Designing a nanobody against Dictyostelium nuclear transport factor 2

A tryptophan on one of its β-strands marked the site on this target, nuclear transport factor 2 from Dictyostelium. Around it lay a patch of nonpolar side chains with a charged rim. The structures, and every effect on binding described here, came from computer prediction rather than experiment.

Target sequence: MQSVDPQVVGVGKQFVEHYYGIFDSNRAGLTQIYQQQTTLTWEGKFLSGADAIVKHIVELPFQQTNRKINSIDCQQTYQPGIMITVTGTLIIDGEAKNQLKFVQVFNLASNNGSFLLINDFFRLVLD

Starting nanobody: DVQLQASGGGSVQAGGSLRLSCVASQNLSEFFSLGWYRQVPGSQRERVALILARYIFYAGSVEGRFTISRDNAKNSIYLQMNNLKPEDSAVYYCRADGDDVYWGQGTQVTVSS

The two are predicted to dock like this:
């Protein structure tokens, strides 16, 4: 039976928990995660570098976010690294009726025993 | 350079209606977010209505009374305001988010009791 290495899944899930923990508590803190070489495509808008990416995220037209994760899929990549796909529901401004379905993809590169976020894709999904 | 021109404000009695318009200098498809905000003197601007991608949200205080819409052919965003109350009196601003955040100059709405 084929399966993804549990250690790869564990690292990927820890990254997702950490990322959204910061996003949903204090988005400006995402400067700790985004690098100079990181790129983000957010609803088709391409952004390069930590400063541009964090500015965009901080300036989004909502103040509070929470989310419910539906799925996290992880695979090792050959660069090497971890590709992570997350699906879930984003709740804005504390109102259950203000719900957005989303998909987000993270590409982490392996770097000297740790992982760096290199690519990030975010899309809102319709029902 | 993106320009947003808001209009349609005015004075009405409580229970009345107004329709605000905001014309953008670029195609609305270049923005991922379009919204209406309002501000009374001494307060921060508050979000009244929002189109984010294809999702639409309203502030609780206006839900059921206000409707945001768009007309891509006219590069225009609208706010239909029904059953207006004195507490709806404010300067109303349109906002568009694309490569940057853009604001209109505002249009005054005054609702008398």
């Amino acid at each position: 039976m084929q399966s993804v290495d549990p250690q790869v899944v564990g690292v990927g899930k820890q990254f997702v928990e950490h990322y959204y923990g910061i996003f949903d508590s204090n988005r400006a803190g995402l400067t700790q995660i985004y690098q100079q070489q990181t790129t983000l495509t957010w609803e088709g808008k391409f952004l390069s570098g930590a400063d541009a990416i964090v500015k965009h995220i901080v300036e989004l037209p909502f103040q509070q976010t929470n989310r419910k994760i539906n799925s996290i899929d992880c695979q090792q990549t050959y660069q090497p690294g971890i590709m992570i796909t997350v699906t879930g529901t984003l709740i804005i401004d504390g109102e259950a009726k203000n719900q957005l379905k989303f998909v987000q993809v993270f590409n982490l590169a392996s770097n000297n025993g740790s992982f760096l976020l290199i690519n990030d894709f975010f899309r809102l999904v319709l029902d | 350079d993106v320009q947003l021109q808001a209009s349609g404000g005015g004075s009405v009695q409580a229970g009345g209606s107004l329709r605000l318009s905001c014309v953008a200098s670029q195609n609305l498809s270049e923005f991922f977010s379009l919204g209406w905000y309002r501000q009374v003197p001494g307060s921060q601007r508050e979000r009244v209505a929002l189109i984010l991608a294809r999702y639409i949200f309203y502030a609780g205080s206006v839900e059921g009374r206000f409707t945001i819409s768009r007309d891509n052919a006219k590069n225009s965003i609208y706010l239909q305001m029904n059953n207006l109350k004195p507490e709806d009196s404010a300067v109303y601003y349109c906002r568009a988010d694309g490569d940057d955040v853009y604001w209109g100059q505002g249009t005054q709405v005054t609702v008398s009791s």

Numbering ran sequentially along each chain, without an antibody scheme. At the outset, the binder's CDR1 lay against target W42, CDR2 ran from target P61 to the C-terminal residues, and CDR3 met target K45, K55 and E59. Each step changed the working design, meaning the best one so far.

1. F57A and R95Y changed a CDR2 ring resting on target I92, N98 and L100, and a CDR3 arginine that lay against target P61 and hydrogen-bonded to the E59 backbone. The variant looked like a far worse binder in the prediction, with no reliable placement. Alanine probably left a gap, while tyrosine could not mimic arginine's reach.

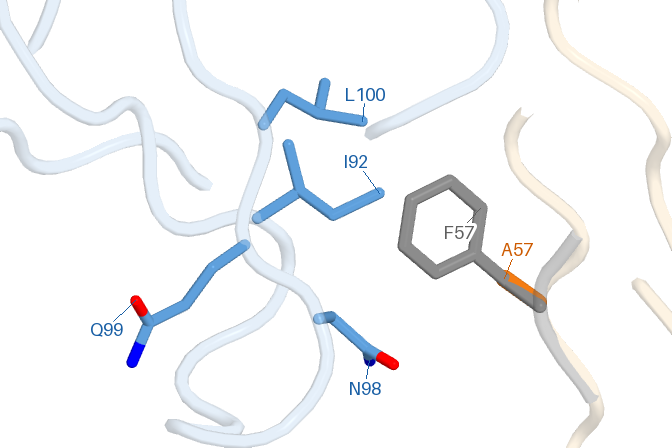
F57A, overlaid on the earlier pose, with the old side chain gray, the new one orange, and target I92, N98 and L100 blue. Throughout, dashed lines are the polar contacts of just the one model drawn; the text follows the consensus of the predictions, so the two can differ.

2. F32E replaced the CDR1 ring against target W42, H56 and L60, and L50M the CDR2 leucine on target P61. The computed verdict was a probable large impairment, and no convincing complex formed. Burying a carboxylate among nonpolar groups was the likelier culprit.

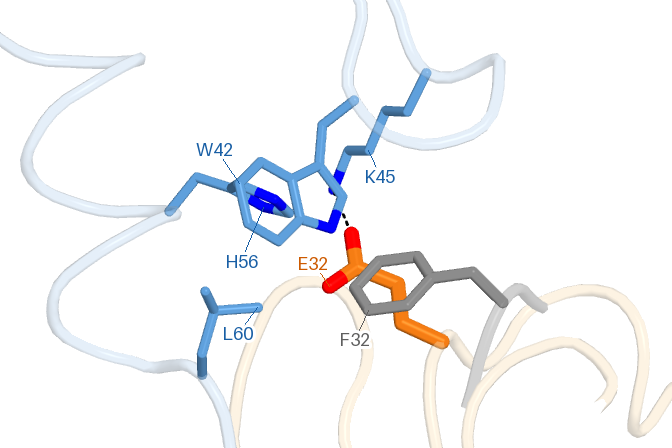
F32E beside target W42, K45, H56 and L60.

3. R54G removed a CDR2 side chain lying on target L126, and F57L altered the contact with target I92, N98 and L100. The complex was predicted to bind far more tightly, and this became the working design. Leucine kept the same partners, glycine only grazed L126, and binder A53 reached target E43. A flexible glycine and a smaller hydrophobe may together have let the loop settle.

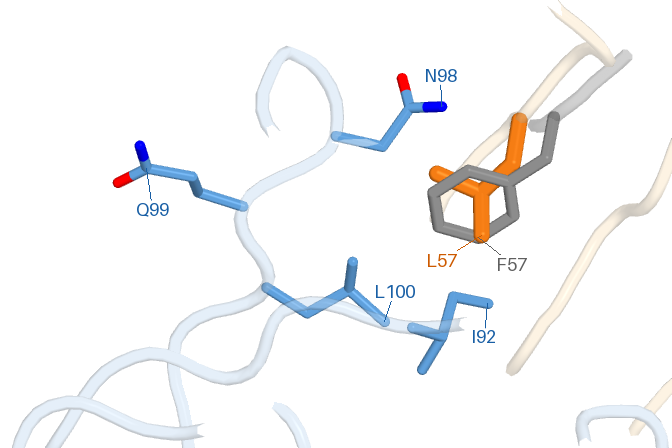
F57L among target I92, N98 and L100.

4. Y55E and Y58M changed two CDR2 tyrosines. The first lay on target L100, L124, V125 and L126 and hydrogen-bonded to the K101 and V125 backbone; the second only brushed target E95 and N98. The variant was modelled as a much poorer binder. Glutamate retained just L100 and L126, without the hydrogen bonds, and a new backbone bond from M58 to target N98 apparently could not compensate.

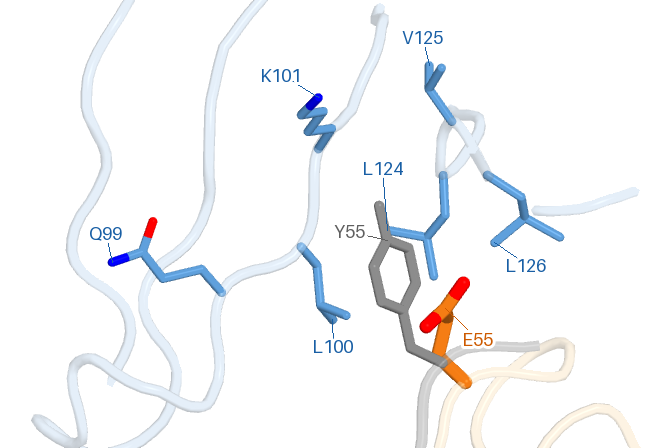
Y55E with target L100, K101 and L124 to L126.

5. L52V shortened the CDR2 residue on target F62 and L124, while Y58H replaced the peripheral tyrosine. The prediction was a probable impairment. Valine kept both partners, binder L50 reached target F62, and the backbones of binder H58 and G60 bonded to target N98 and E95 respectively. These contacts did not explain the decline.

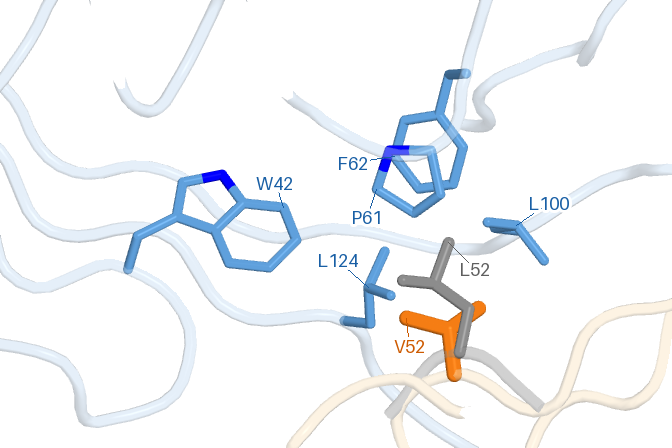
L52V near target F62 and L124.

6. Y55L exchanged the tyrosine on the target's C-terminal residues, and D97Y enlarged a CDR3 residue that skimmed target E59 and P61. Binding was predicted to be much weaker, and no dependable pose emerged. Leucine lacked the hydrogen-bonding hydroxyl, though the new CDR3 bulk could also have interfered.

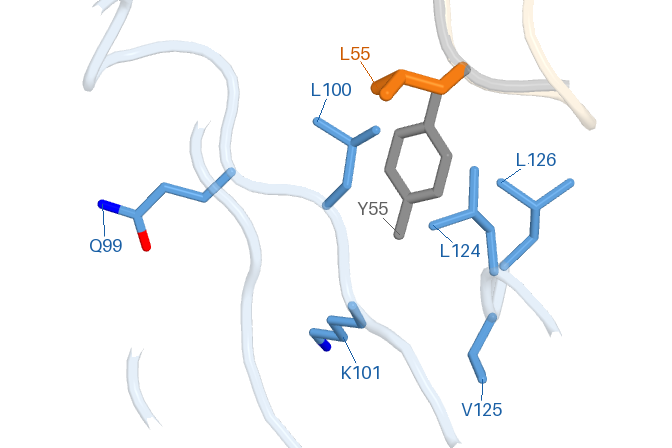
Y55L, overlaid on the earlier pose, with target L100, K101 and L124 to L126.

7. Y55R replaced the same tyrosine, and L57F restored the ring beside target I92, N98 and L100. This looked like a far worse binder in the model. Phenylalanine kept those neighbours, but arginine held only target L100, and binder A53 left target E43. Length and hydrogen-bond donors seemed a poor substitute for tyrosine's shape.

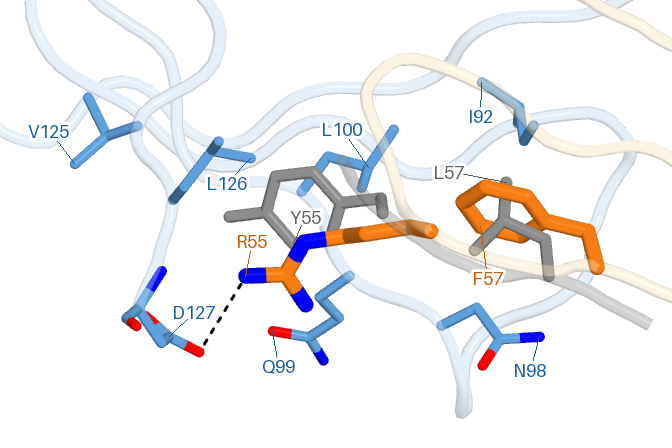
Y55R and L57F with target I92, N98, L100, V125 and L126.

8. L52M altered the contact with target F62 and L124, and L57Q put an amide against target I92, N98 and L100. A probable impairment was computed. Methionine added target P61, while glutamine bonded to the N98 backbone but lost L100. Trading nonpolar packing for a polar bond may have been the cost.

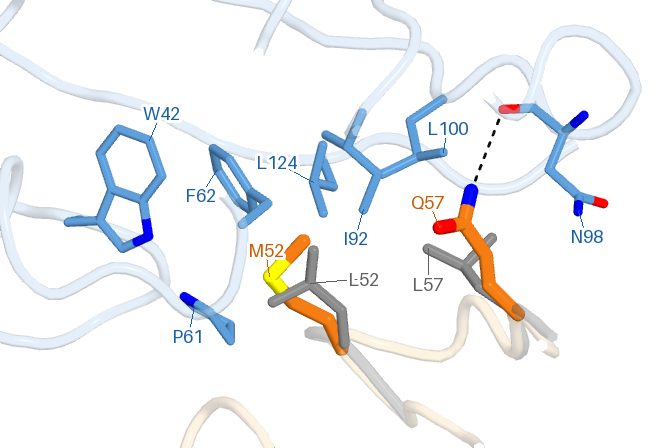
L52M and L57Q with target P61, F62, I92, N98, L100 and L124.

9. G54Y put a ring where glycine had grazed target L126, and L57Q again replaced the leucine on target I92, N98 and L100. Predicted binding was far weaker, with no settled placement. Since L57Q had allowed a pose in step 8, suspicion fell on tyrosine crowding or stiffening the loop.

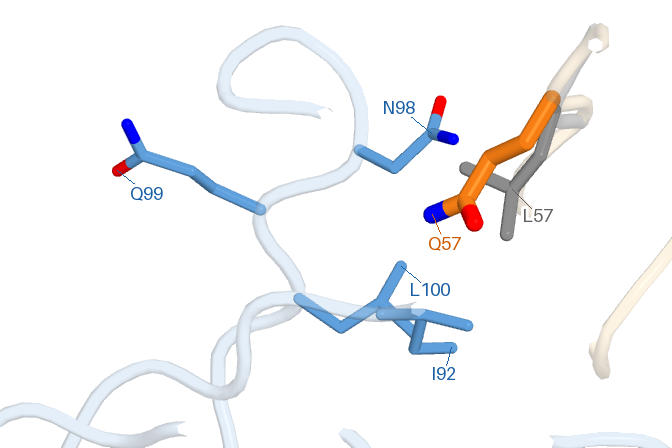
L57Q beside target I92, N98 and L100.

10. F32W enlarged the ring on target W42, K45, H56 and L60, and D99T neutralised a CDR3 residue barely reaching target K45. The variant looked like a better binder in the prediction and became the working design. Tryptophan gave up K45 but added target E43 and P61, while threonine packed against K45. Binder E30 replaced G98 in hydrogen-bonding to that lysine, binder Y37 bonded to the P61 backbone, and binder D100 no longer sat near the like charge of target E59. The broader ring plausibly filled the patch better, though either change could have contributed.

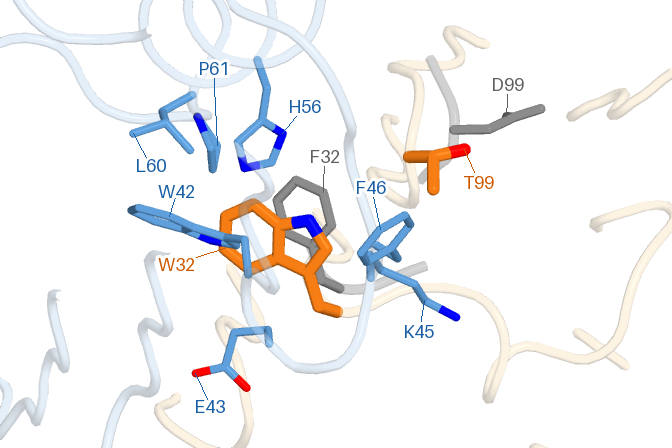
F32W and D99T with target W42, E43, K45, H56, L60 and P61.

11. E30M replaced a CDR1 glutamate that held target K45 by a salt bridge and a backbone hydrogen bond, and L57R changed the leucine on target I92, N98 and L100. The model indicated a probable severe impairment and found no trustworthy pose. Losing a charge pair and putting charge against nonpolar residues were both plausible causes.

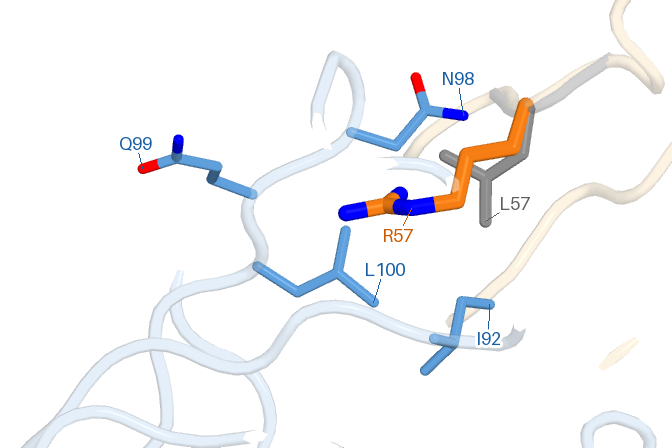
L57R, overlaid on the earlier pose, with target I92, N98 and L100.

12. W32F shrank the ring spanning target W42, E43, H56, L60 and P61, and D97E lengthened the acid near target E59 and P61. The complex was expected to bind much less tightly. E97 formed a salt bridge with target K45, but phenylalanine lost H56, L60 and P61. Binder E30 and Y37 lost their hydrogen bonds and L57 left target I92, suggesting that the whole binder had shifted.

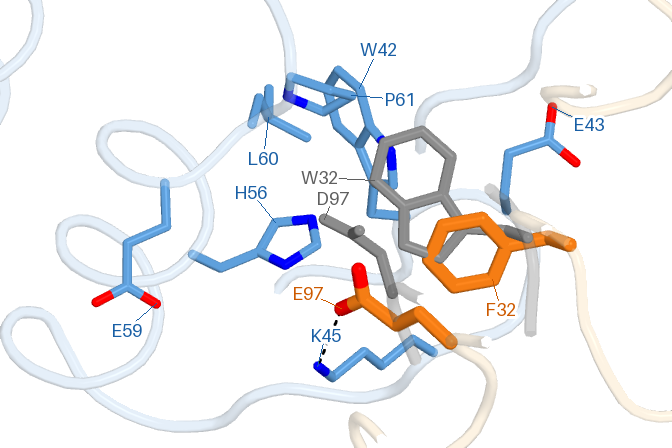
W32F and D97E with target W42, K45, H56, E59, L60 and P61.

13. F31Y added a hydroxyl to a CDR1 ring brushing target K45, and Y55N shortened the tyrosine on target L100 and L124 to L126. The variant was modelled as a worse binder. Y31 made no lasting contact, and asparagine kept only L100, probably too short to reach the backbone partners. Binder T99 also left target K45, and binder D100 lost its salt bridge to target K55.

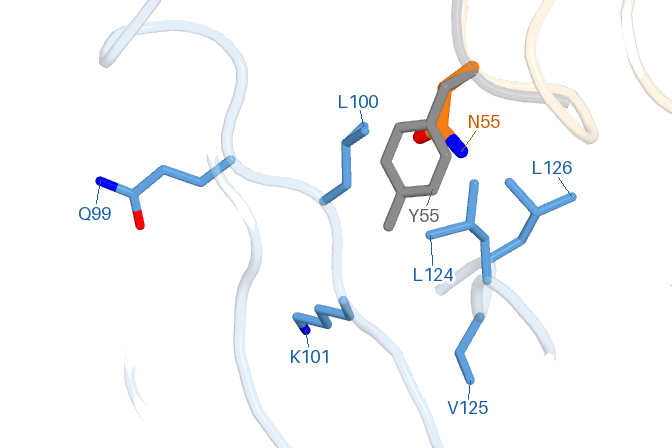
Y55N with target L100, K101 and L124 to L126.

14. S33A changed a CDR1 serine at the edge of target P61, and L52M the leucine on target F62 and L124. The computed result was a probable improvement, and both changes entered the working design. The contacts stayed the same, so they offered no clear explanation. Methionine's flexibility or the loss of serine's hydroxyl may have eased the fit; the result also pointed to L57Q as the liability in step 8.

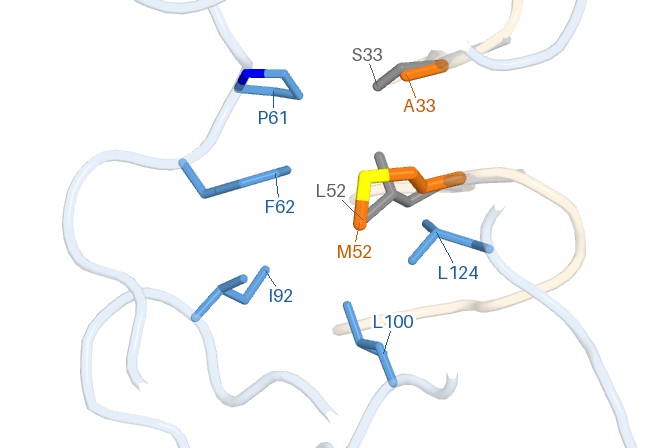
L52M and S33A near target P61, F62 and L124.

15. Y55I replaced the tyrosine bonded to the target's K101 and V125 backbone, and T99A trimmed the threonine on target K45. Far looser binding was predicted. Isoleucine retained target L100, L124 and L126 but neither hydrogen bond, alanine scarcely reached K45, and binder D100 again approached target E59. Nonpolar packing alone seemed insufficient at binder position 55.

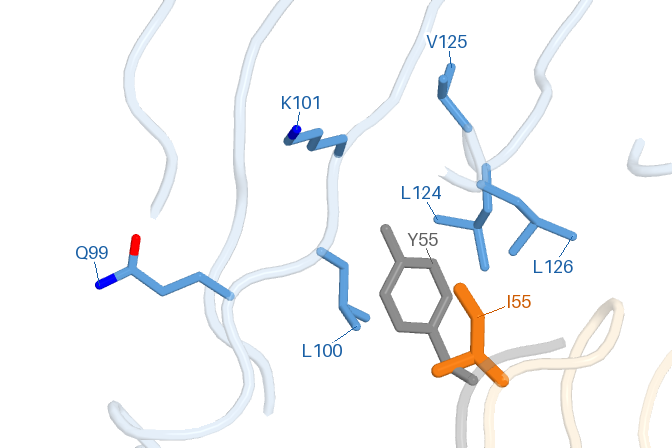
Y55I with target L100, K101 and L124 to L126.

16. L57F enlarged the leucine on target I92, N98 and L100, and R95G removed the arginine engaging target E59 and P61. The variant looked like a much worse binder in the model. Glycine made no stable contact, and phenylalanine touched only target E95 and N98. Binder D97 and G98 engaged target K45, but binder E30 and Y37 lost their hydrogen bonds and M52 left target L124. The arginine may have been holding the binder in register.

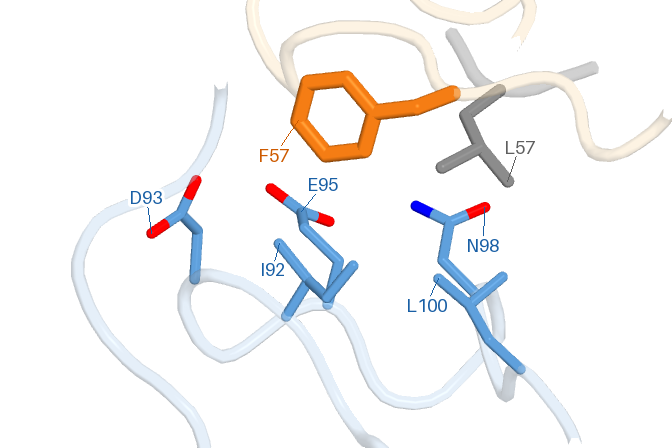
L57F with target I92, E95, N98 and L100.

17. W32F reduced the ring on the target's W42 patch, and G54R restored a side chain next to target L126. A probable large impairment was computed. Arginine packed on L126, but phenylalanine lost target E43 and P61. Although binder M52 reached target W42 and V101 reached target E59, binder Y37 lost its hydrogen bond, R47 its salt bridge to target E95, and L57 its contact with target I92. As in step 12, the smaller ring seemed to seat the binder less well.

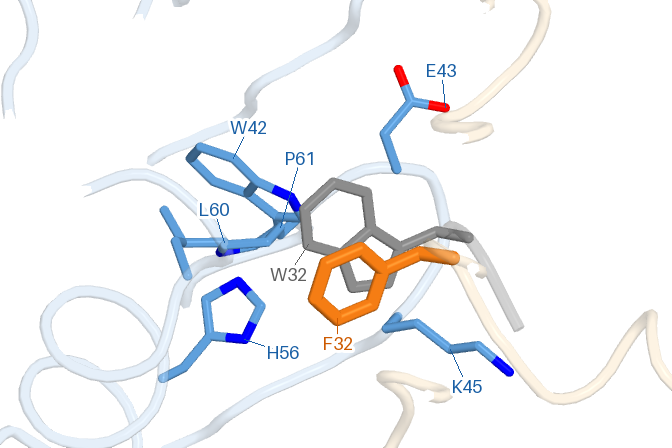
W32F with target W42, E43, H56, L60 and P61.

18. G54R and Y55R replaced the glycine by target L126 and the tyrosine spanning target L100 and L124 to L126. The complex was predicted to bind less tightly. R54 lay on L126, while R55 kept L100 and bonded to the target's Q99 backbone instead of K101 and V125. Binder S29 gained a backbone bond to target K45, and binder R47 lost its bridge to target E95. The substitute contacts probably only partly covered the tyrosine's role.

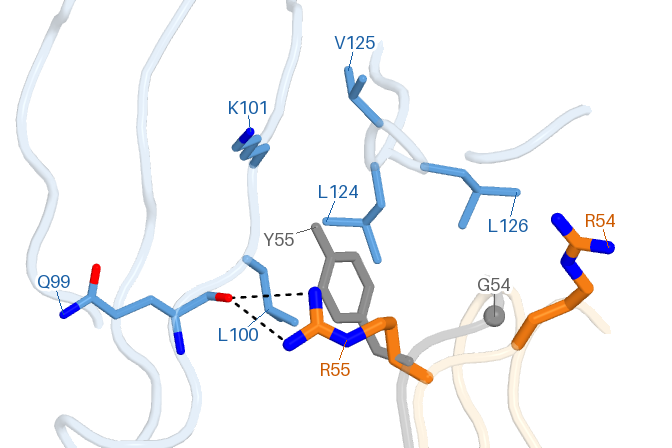
Y55R and G54R with target Q99, L100 and L124 to L126.

19. M52F put a ring against target F62 and L124, and R95V shortened the arginine on target E59 and P61. The prediction showed a far worse binder with no credible pose. Valine could not supply the side-chain hydrogen bond, and phenylalanine may have been too bulky.

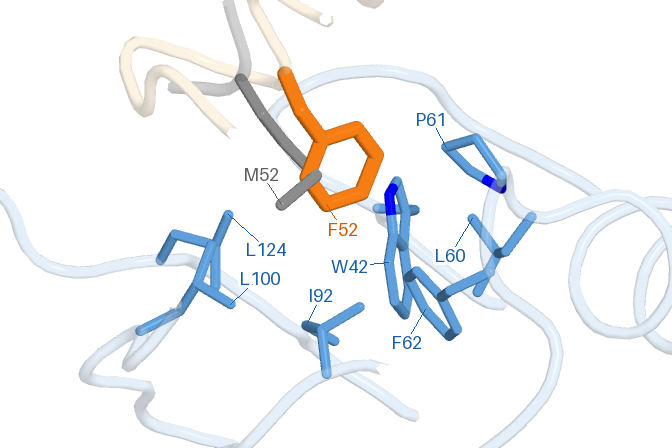
M52F near target W42, P61, F62 and L124.

The best design was that of step 14, carrying F32W, S33A, L52M, R54G, F57L and D99T. Its interface was confidently modelled, and it was predicted to bind far better than the start.

Final nanobody: DVQLQASGGGSVQAGGSLRLSCVASQNLSEFWALGWYRQVPGSQRERVALIMAGYILYAGSVEGRFTISRDNAKNSIYLQMNNLKPEDSAVYYCRADGTDVYWGQGTQVTVSS

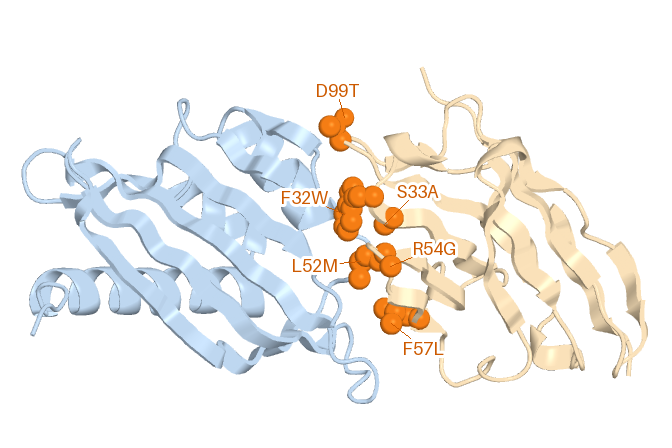
The final complex, with the target pale blue, the binder pale orange and the changed side chains as orange spheres.

Because the changes came in pairs, individual credit remained an inference. The predictions favored a broad aromatic, tryptophan, at binder position 32 over target W42, H56, L60 and P61. They favored tyrosine at binder 55, combining packing on target L100 and L124 to L126 with hydrogen bonds to the target backbone; every variant replacing it fared worse. Medium-sized hydrophobes suited binder 52, against target F62 and L124, and binder 57, against target I92 and L100, with glycine at 54 between them.

At the rim, the favored design kept binder R95 on the target's E59 backbone and a neutral threonine at binder 99 against target K45. Its salt bridges joined binder R47 to target D93 and E95, binder E63 to target K97, and binder D100 to target K55. The predictions argued against charged or polar replacements at binder 32 and 57, bulk at 54, and giving up Y55 or R95, even when new hydrogen bonds appeared elsewhere.